A helical surface that mixes acidic and amide side chains with exposed hydrocarbon sets an antibody a double problem: it must cover the nonpolar patches while finding partners for the polar groups it shields from water. Here that surface belongs to the flagellar protein FliT from Methylobacter.

Target sequence: MSAIAELLQQLDNFADLIGVAIESGDWDGLNDLLVNRQEVLLTLSTLALSDQERELAVRTMASIQSTDRQFLVIVQSQKETLQKQVASLAHDRKAVQAYQSE

Starting antibody Fv: VH: EVKLLESGGGLVKPGGSLKLSCTASGIILSDNAISWVRQIPEKRLEWVASISTSGLTTYPDSVAGRFTISRDNVRNILYLQMSSLRSEDTALYYCARIGALSYWGQGTLVTVSS VL: DIVMTQAAFSNPVTLGTSASISCRSTKSVVDSFGFTYLYWYLQKPGQSPQLLIYQASSRASGVPNRFSSSGSGTDFTLRISRVEAEDVGVYYCAQNLQFPITFGGGTKLEIK

In silico complex, binder last:
Amino acid sequence: MSAIAELLQQLDNFADLIGVAIESGDWDGLNDLLVNRQEVLLTLSTLALSDQERELAVRTMASIQSTDRQFLVIVQSQKETLQKQVASLAHDRKAVQAYQSE
Amino acid sequence: EVKLLESGGGLVKPGGSLKLSCTASGIILSDNAISWVRQIPEKRLEWVASISTSGLTTYPDSVAGRFTISRDNVRNILYLQMSSLRSEDTALYYCARIGALSYWGQGTLVTVSS
Amino acid sequence: DIVMTQAAFSNPVTLGTSASISCRSTKSVVDSFGFTYLYWYLQKPGQSPQLLIYQASSRASGVPNRFSSSGSGTDFTLRISRVEAEDVGVYYCAQNLQFPITFGGGTKLEIK
């Protein structure tokens, strides 16, 4: 497998694992994945690429940008869900505390 | 909810051609690396094609030059064009996202028999 | 090509006991970052394969913690503690480090 093919495969794997980390709420794992993905992107930027390889790299980067925008939408939705759950738990705790103080 | 649904299977003679389709909902095919995987009845799974998010296509030697994976990003449909079919191509064909985010269709049966 | 090898049958097990399923690859499935591109699937009778384990040891969403996987580089073991009737099926390992993507031949889990 060529050096660029390996790097492109690694980028696809990072997109896969980032999606899982977001769905499972693994924010520490997500941060580690983003750091490592950046390292692969920097490595890719240093390679001498043929015209065909450059075209593949550009399309891959555009896909990463598209996927990242979708991940941001998902993260925002999960944040809103968590905010509702926290508000509900605060309400339930207040009701229990009122009962216990009587 | 992600759903993948294969269609287009059937009976075909050796040397013939067939085009499989996979319709997708809940997932954008252009943002995901998607594959075709076949299962020889009651036996092993064999990967036969992938298309990456960048549009790069890959095939194993067993089908290279005979199968072509493609997608219609507007309709969100994945295709597998099969030609020069052989009896060993008889299998249940799945449309699948392989990896940690895993989605599989139910499969479409292709039978290559004289 | 990376060849994935599994035995076709597990040793039969009694419900509630543990089972182990082995998978070997002809080359390491670990990349330069230490990620292990080893996946386990279960195919229950009449169903499509479903993901159990990704990255060699991480359980997929909804997979009970009685499923675990261990191993290194080329040798991997899926362990099922307290086997249940619903665990019956064929277990496949797969690698996605490099093309071609390859699957093991599958191991059928049998209950006594």
């Amino acid at each position: 497998m060529s050096a660029i093919a390996e790097l492109l495969q690694q980028l696809d794997n990072f997109a896969d694992l980032i999606g899982v980390a977001i769905e499972s709420g693994d924010w520490d794992g997500l941060n580690d994945l983003l750091v490592n993905r950046q390292e692969v992107l920097l490595t890719l930027s240093t390679l001498a690429l043929s015209d065909q390889e450059r075209e593949l790299a550009v399309r891959t980067m555009a896909s990463i940008q598209s996927t990242d925008r979708q991940f941001l939408v998902i993260v925002q939705s999960q944040k809103e869900t968590l905010q509702k759950q926290v508000a509900s738990l605060a309400h339930d705790r207040k009701a229990v505390q009122a009962y216990q103080s009587e | 909810e992600v759903k993948l649904l294969e269609s287009g299977g059937g009976l075909v003679k050796p040397g013939g051609s067939l085009k499989l389709s996979c319709t997708a909902s809940g997932i954008i095919l252009s943002d995901n690396a998607i594959s075709w995987v076949r299962q020889i009845p009651e036996k092993r799974l064999e990967w036969v094609a992938s298309i990456s998010t960048s549009g790069l296509t890959t095939y194993p030697d067993s089908v290279a030059g005979r199968f072509t994976i493609s997608r219609d990003n507007v309709r969100n449909i994945l295709y597998l064009q099969m030609s020069s079919l052989r009896s060993e191509d008889t299998a249940l064909y799945y449309c699948a996202r392989i990896g940690a985010l895993s989605y599989w269709g139910q499969g479409t049966l292709v039978t290559v028999s004289s | 090509d990376i060849v994935m090898t599994q035995a076709a049958f597990s040793n039969p097990v009694t419900l509630g006991t543990s089972a182990s399923i082995s998978c070997r690859s002809t080359k390491s499935v670990v990349d330069s970052f230490g990620f292990t591109y080893l996946y386990w699937y279960l195919q229950k009778p009449g169903q499509s394969p479903q993901l159990l384990i990704y990255q060699a040891s991480s359980r997929a969403s909804g997979v009970p913690n009685r499923f675990s996987s261990s191993g290194s580089g080329t040798d991997f073991t899926l362990r099922i503690s307290r086997v249940e009737a619903e665990d019956v099926g064929v277990y496949y390992c797969a690698q996605n480090l490099q093309f071609p993507i390859t699957f093991g031949g599958g191991t059928k889990l049998e209950i006594k």

Every structure described here, like every gain, loss or tie, is a computational estimate rather than a measurement. Numbering runs sequentially along each chain and follows no antibody scheme. Each round modifies the current lead, the best design up to that point.

## Round 1: Light-chain 97

Light-chain L97, in CDR-L3, only grazes target Q9. What comes of switching to its isomer with L97I?

The substitution is favored by the calculation and enters the current lead. I97 still only grazes target Q9, and heavy-chain S54 loses a backbone hydrogen bond to target R59, so the contacts do not explain the gain.

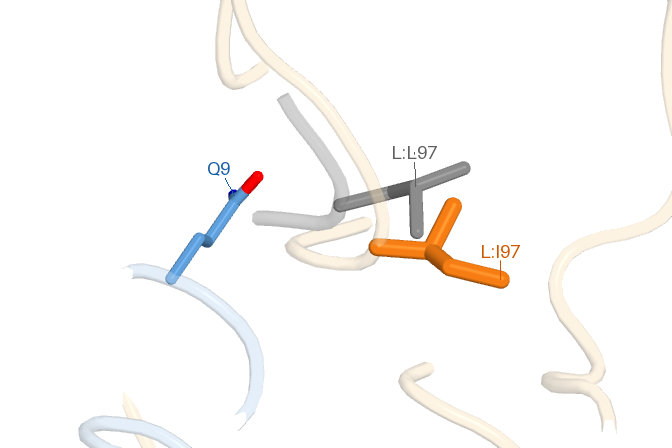
Light-chain L97I beside target Q9, with the old side chain in gray, the new in orange and the target in blue. Each close-up shows one of several predicted models, with close polar atoms joined by dashes; only those that persist from model to model count as bonds in the text.

## Round 2: Light-chain 96

Neighboring light-chain N96 hydrogen-bonds to target Q9 and N13. How does N96D, similar in shape but charged, fare?

It underperforms badly in silico and is dropped. D96 makes only a backbone hydrogen bond to target Q9. A carboxylate cannot donate hydrogen bonds as an amide does, which probably makes it a poorer partner for the target's amides.

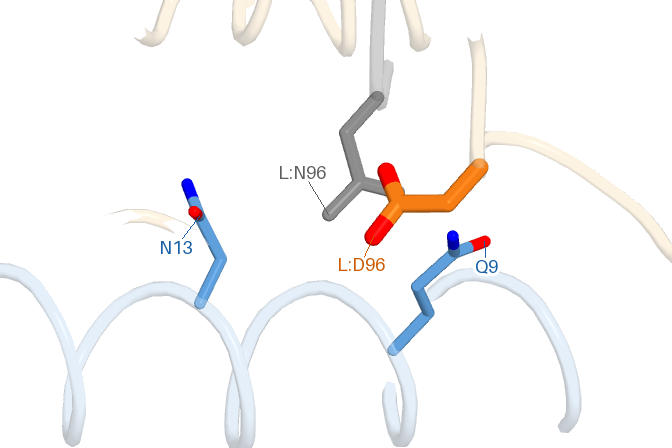
Light-chain N96D with target Q9 and N13.

## Round 3: Heavy-chain 52, light-chain 29

Heavy-chain S52 in CDR-H2 brushes target D12, while light-chain V29 in CDR-L1 has no lasting target contact. What do S52Q and V29L do together?

The pair outperforms the current lead in silico, and both are kept. Q52 hydrogen-bonds to the backbone of target Q9, L29 stays off the target, and light-chain Q55 now rests against target L17. Glutamine's longer reach may help, though neither substitution is tested alone.

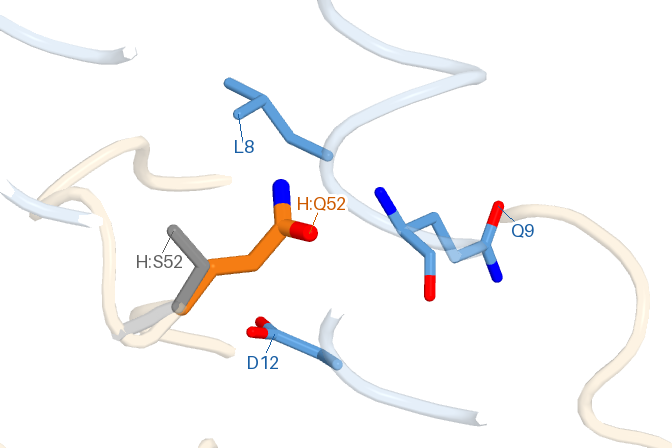
Heavy-chain S52Q with target L8, Q9 and D12.

## Round 4: Heavy-chain 28 and 99

Heavy-chain I28 in CDR-H1 skims target Q70, and G99 in CDR-H3 skims target D16. What is the effect of I28V with G99K?

The combination is computed to be unfavorable and is set aside. V28 leaves the target, while K99 forms a salt bridge with target D12 and lies against D16. Heavy-chain A33 and T53 lose their contacts with target D12, so the new bridge may not repay what it displaces.

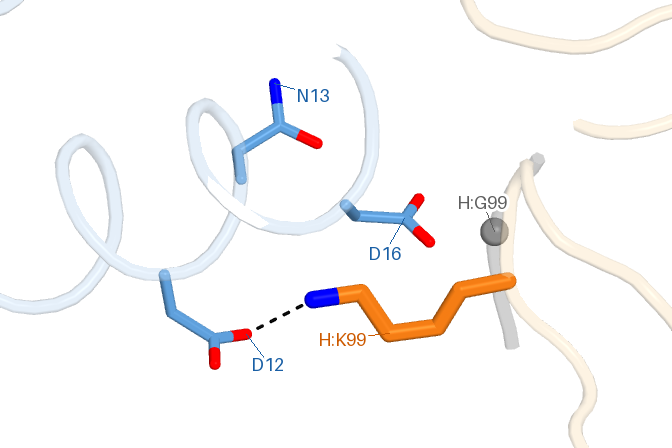
Heavy-chain G99K with target D12, N13 and D16.

## Round 5: Light-chain 33 and 39

In CDR-L1, light-chain F33 nestles against target F14, N36, E39 and V40, while light-chain Y39 scarcely reaches target D16. How do F33L and Y39N compare with the current lead?

They are strongly disfavored by the calculation and discarded. L33 only brushes that patch, and N39 has no stable target contact. Leucine probably cannot replace the broad aromatic face, although removing the tyrosine may also unsettle nearby loops.

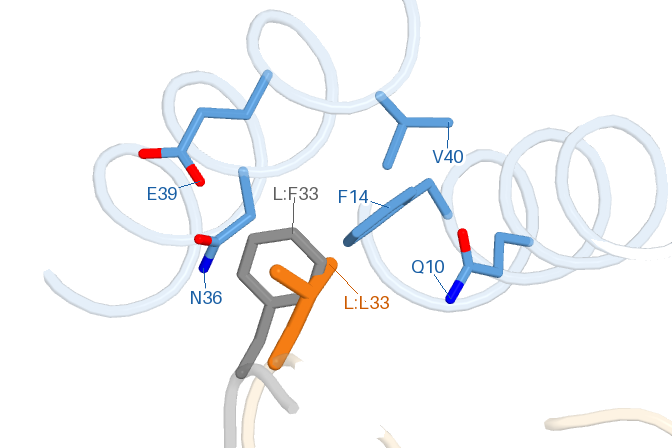
Light-chain F33L with target Q10, F14, N36, E39 and V40.

## Round 6: Heavy-chain 33

Heavy-chain A33 in CDR-H1 sits against target D12. What happens when A33K puts a positive charge beside that acid?

The result is computed to be highly unfavorable, so alanine stays. K33 touches target D12 without forming a salt bridge. The likely cost is fitting a long, charged side chain into a space suited to a methyl group.

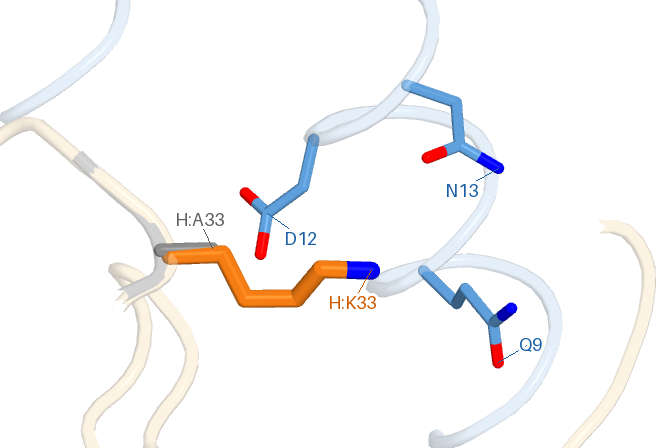
Heavy-chain A33K with target Q9, D12 and N13.

## Round 7: Light-chain 35 and 99

Light-chain F35 in CDR-L1 covers target F14, L17 and L33, and light-chain F99 in CDR-L3 leans on target Q9. What follows from F35Y plus F99L?

The calculation finds little difference, and the current lead stands. Y35 keeps the ring's contacts and adds a hydrogen bond to target N36, while L99 meets target M1 and Q9. The added bond may merely replace one made with water, or the substitutions may offset each other.

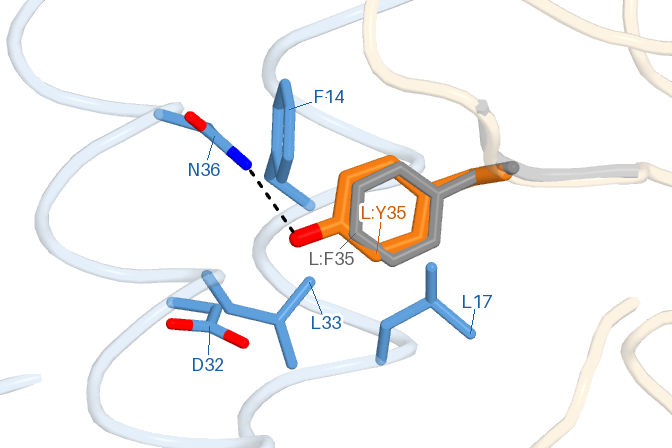
Light-chain F35Y with target F14, L17, D32, L33 and N36.

## Round 8: Heavy-chain 54 and 97

Heavy-chain S54 in CDR-H2 lies against target L8 and L56, and heavy-chain R97 in CDR-H3 forms a salt bridge with target D16. How does the design respond to S54Q and R97Y?

It underperforms by a wide margin in silico, and neither is kept. Q54 contacts target L8 and R59, Y97 makes no lasting target contact, and heavy-chain D31 loses hydrogen bonds to target S63 and S66. The missing salt bridge is a plausible cause, but the larger residue at 54 could contribute.

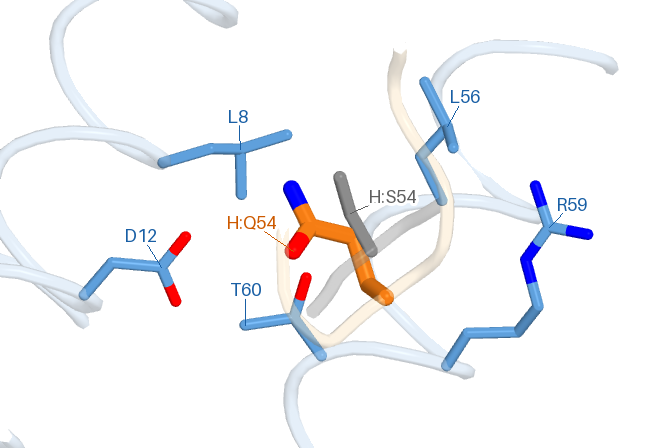
Heavy-chain S54Q with target L8, D12, L56, R59 and T60.

## Round 9: Heavy-chain 54 and 55

Heavy-chain S54 still rests on target L8 and L56, while heavy-chain G55 grazes target L56 and R59. What about S54D with G55M?

The calculation strongly disfavors the pair, leaving the current lead unchanged. D54 meets target R59 without a salt bridge, M55 holds no target contact, and heavy-chain A33 and T53 lose contacts with target D12. Replacing small, adaptable residues may distort this turn.

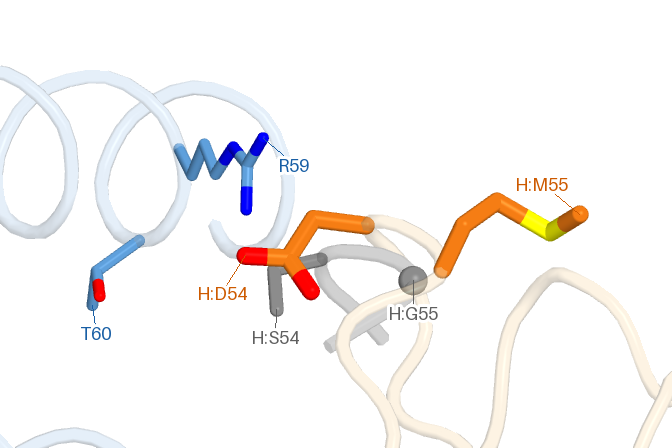
Heavy-chain S54D and G55M with target R59 and T60, the old binder overlaid on the new pose.

## Round 10: Heavy-chain 58, light-chain 35

Heavy-chain T58 in CDR-H2 has no stable target contact, whereas light-chain F35 covers target F14, L17 and L33. Where do T58Y and F35N leave the design?

Together they are computed to be favorable and join the current lead. Y58 reaches target M1, and N35 retains only target L17. Heavy-chain T53 gains a hydrogen bond to target T60 and contact with S63, although other heavy-chain contacts lapse. The gain may reflect a resettled CDR-H2, but cannot be assigned to either substitution.

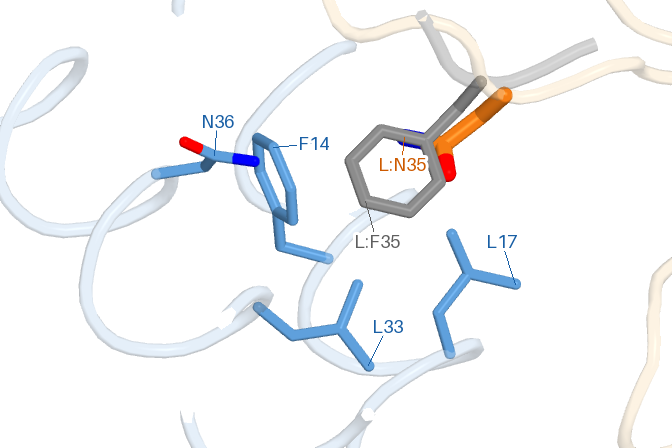
Light-chain F35N with target F14, L17, L33 and N36.

## Round 11: Heavy-chain 33 and 56

Heavy-chain A33 now only brushes target D12, and heavy-chain L56 presses against the target's A5 and L56. What do A33I and L56E bring?

This variant is heavily disfavored by the calculation and dropped. I33 contacts target D12, E56 keeps only target L56, and heavy-chain T53 loses hydrogen bonds to target D12 and T60. Crowding at 33 would fit the earlier lysine result, and a carboxylate probably suits the nonpolar patch poorly.

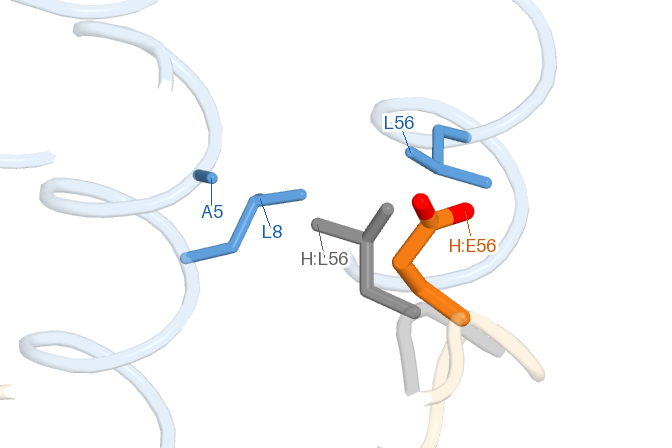
Heavy-chain L56E with target A5, L8 and L56.

## Round 12: Heavy-chain 99

Heavy-chain G99 makes only glancing contact with target D16. How does G99R perform on its own?

It is roughly neutral in silico, so glycine remains. R99 lies along target D12 and D16 and hydrogen-bonds to N13, while light-chain N35 loses target L17. As with lysine here, added contacts bring no net gain, perhaps because confining a long, charged side chain is costly.

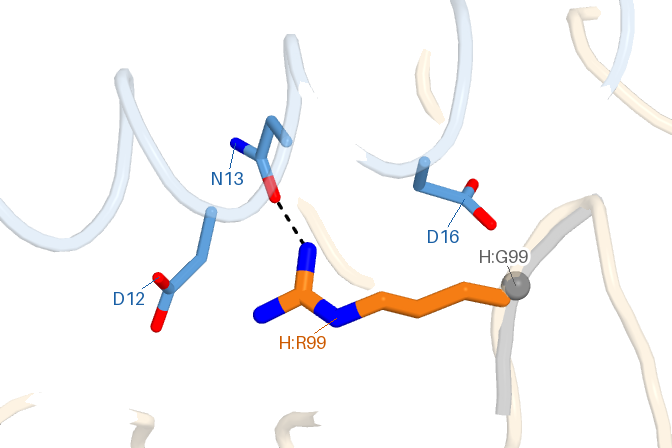
Heavy-chain G99R with target D12, N13 and D16.

## Round 13: Heavy-chain 54 and 101

Heavy-chain S54 touches target L56 and makes a backbone hydrogen bond to T60. Heavy-chain L101 in CDR-H3 makes one to target D16 and covers G19 and V20. What if both turn aromatic, through S54Y and L101F?

The pair is computed to be very unfavorable and is not retained. Y54 contacts target L8 and D12, and F101 spreads over target D16, G19, V20 and E23, but both backbone bonds disappear. The rings may push their loops out of hydrogen-bonding position.

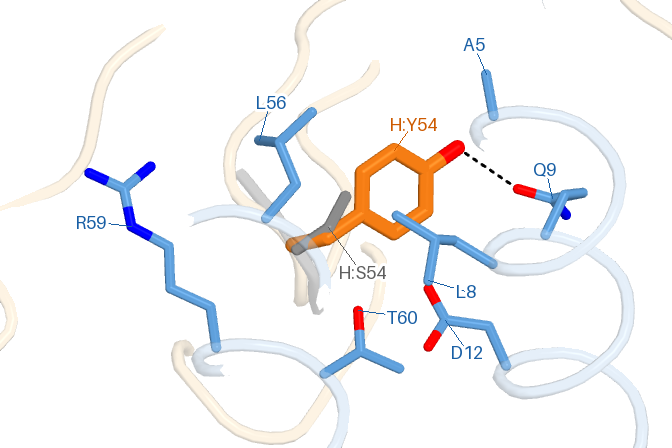
Heavy-chain S54Y with target A5, L8, Q9, D12, L56, R59 and T60.

## Round 14: Heavy-chain 53, light-chain 37

Heavy-chain T53 in CDR-H2 hydrogen-bonds to target D12 and T60 and touches S63, while light-chain Y37 in CDR-L1 rests on target N13. What results from T53S and Y37I?

The variant underperforms in silico, and the current lead holds. S53 keeps its bonds to target D12 but loses T60 and S63, and I37 falls out of contact. Threonine's methyl group may help seat the loop, and isoleucine probably lacks tyrosine's reach.

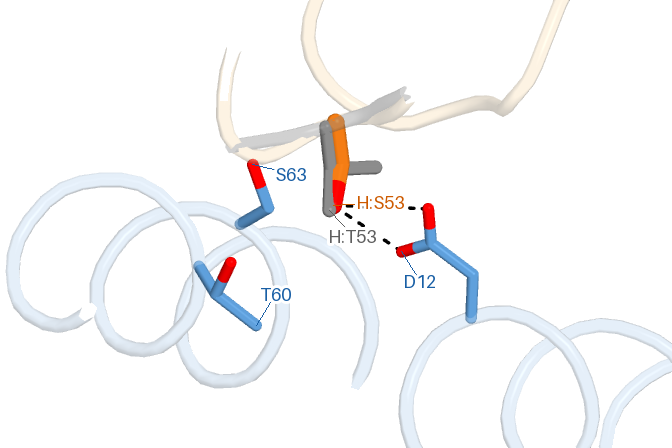
Heavy-chain T53S with target D12, T60 and S63.

## Round 15: Heavy-chain 100

Heavy-chain A100 in CDR-H3 makes a backbone hydrogen bond to target D16 and touches V20. What does the added hydroxyl of A100S do?

The calculation rates it about even with the current lead, and it is not adopted. S100 preserves those contacts and adds a side-chain hydrogen bond to target D16. That acid is already well partnered, so another donor may offer little.

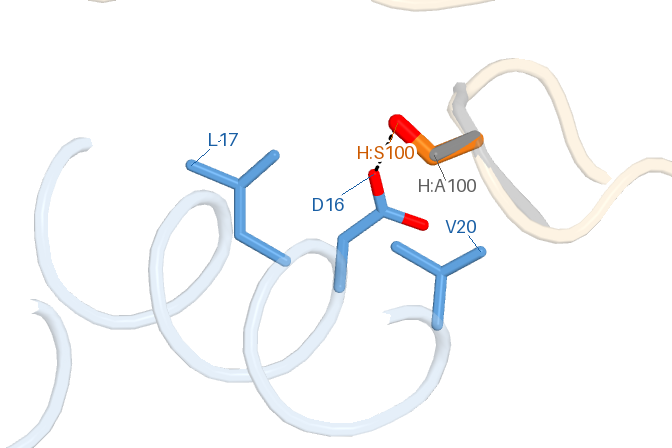
Heavy-chain A100S with target D16, L17 and V20.

## The resulting design

The best design overall emerges in round 10. It carries heavy-chain S52Q and T58Y with light-chain V29L, F35N and L97I. It far outperforms the start in silico, and its interface is predicted with confidence.

Final sequence: VH: EVKLLESGGGLVKPGGSLKLSCTASGIILSDNAISWVRQIPEKRLEWVASIQTSGLTYYPDSVAGRFTISRDNVRNILYLQMSSLRSEDTALYYCARIGALSYWGQGTLVTVSS VL: DIVMTQAAFSNPVTLGTSASISCRSTKSLVDSFGNTYLYWYLQKPGQSPQLLIYQASSRASGVPNRFSSSGSGTDFTLRISRVEAEDVGVYYCAQNIQFPITFGGGTKLEIK

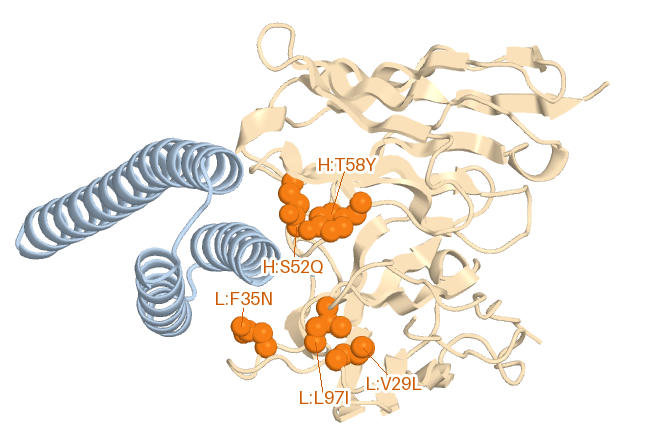
The whole final complex, with the target pale blue, the binder pale orange and side chains that differ from the start as orange spheres.

## What FliT asks of a binder

The predictions favor precisely placed partners for the target's acids. Target D16 takes a salt bridge from heavy-chain R97 and backbone hydrogen bonds from heavy-chain A100 and L101. Heavy-chain T53 links target D12 and T60, while heavy-chain D31 bonds to target S66 and Q70.

Around this polar center, the favored design has aromatic rings at light-chain 33 and 37, nonpolar leucines at heavy-chain 56 and 101, an amide at light-chain 96 and isoleucine at light-chain 97. Heavy-chain Q52 and Y58 extend the contact, and light-chain 35 can do without a ring. Many of these preferences rest on paired substitutions and remain tentative.

The predictions argue against an acid at light-chain 96 or lysine at heavy-chain 33 and, less directly, against enlarging heavy-chain 54 or removing heavy-chain R97. Long cations at heavy-chain 99 show no benefit despite the nearby acids. They favor keeping these close-fitting loop positions small and the existing hydrogen bonds intact.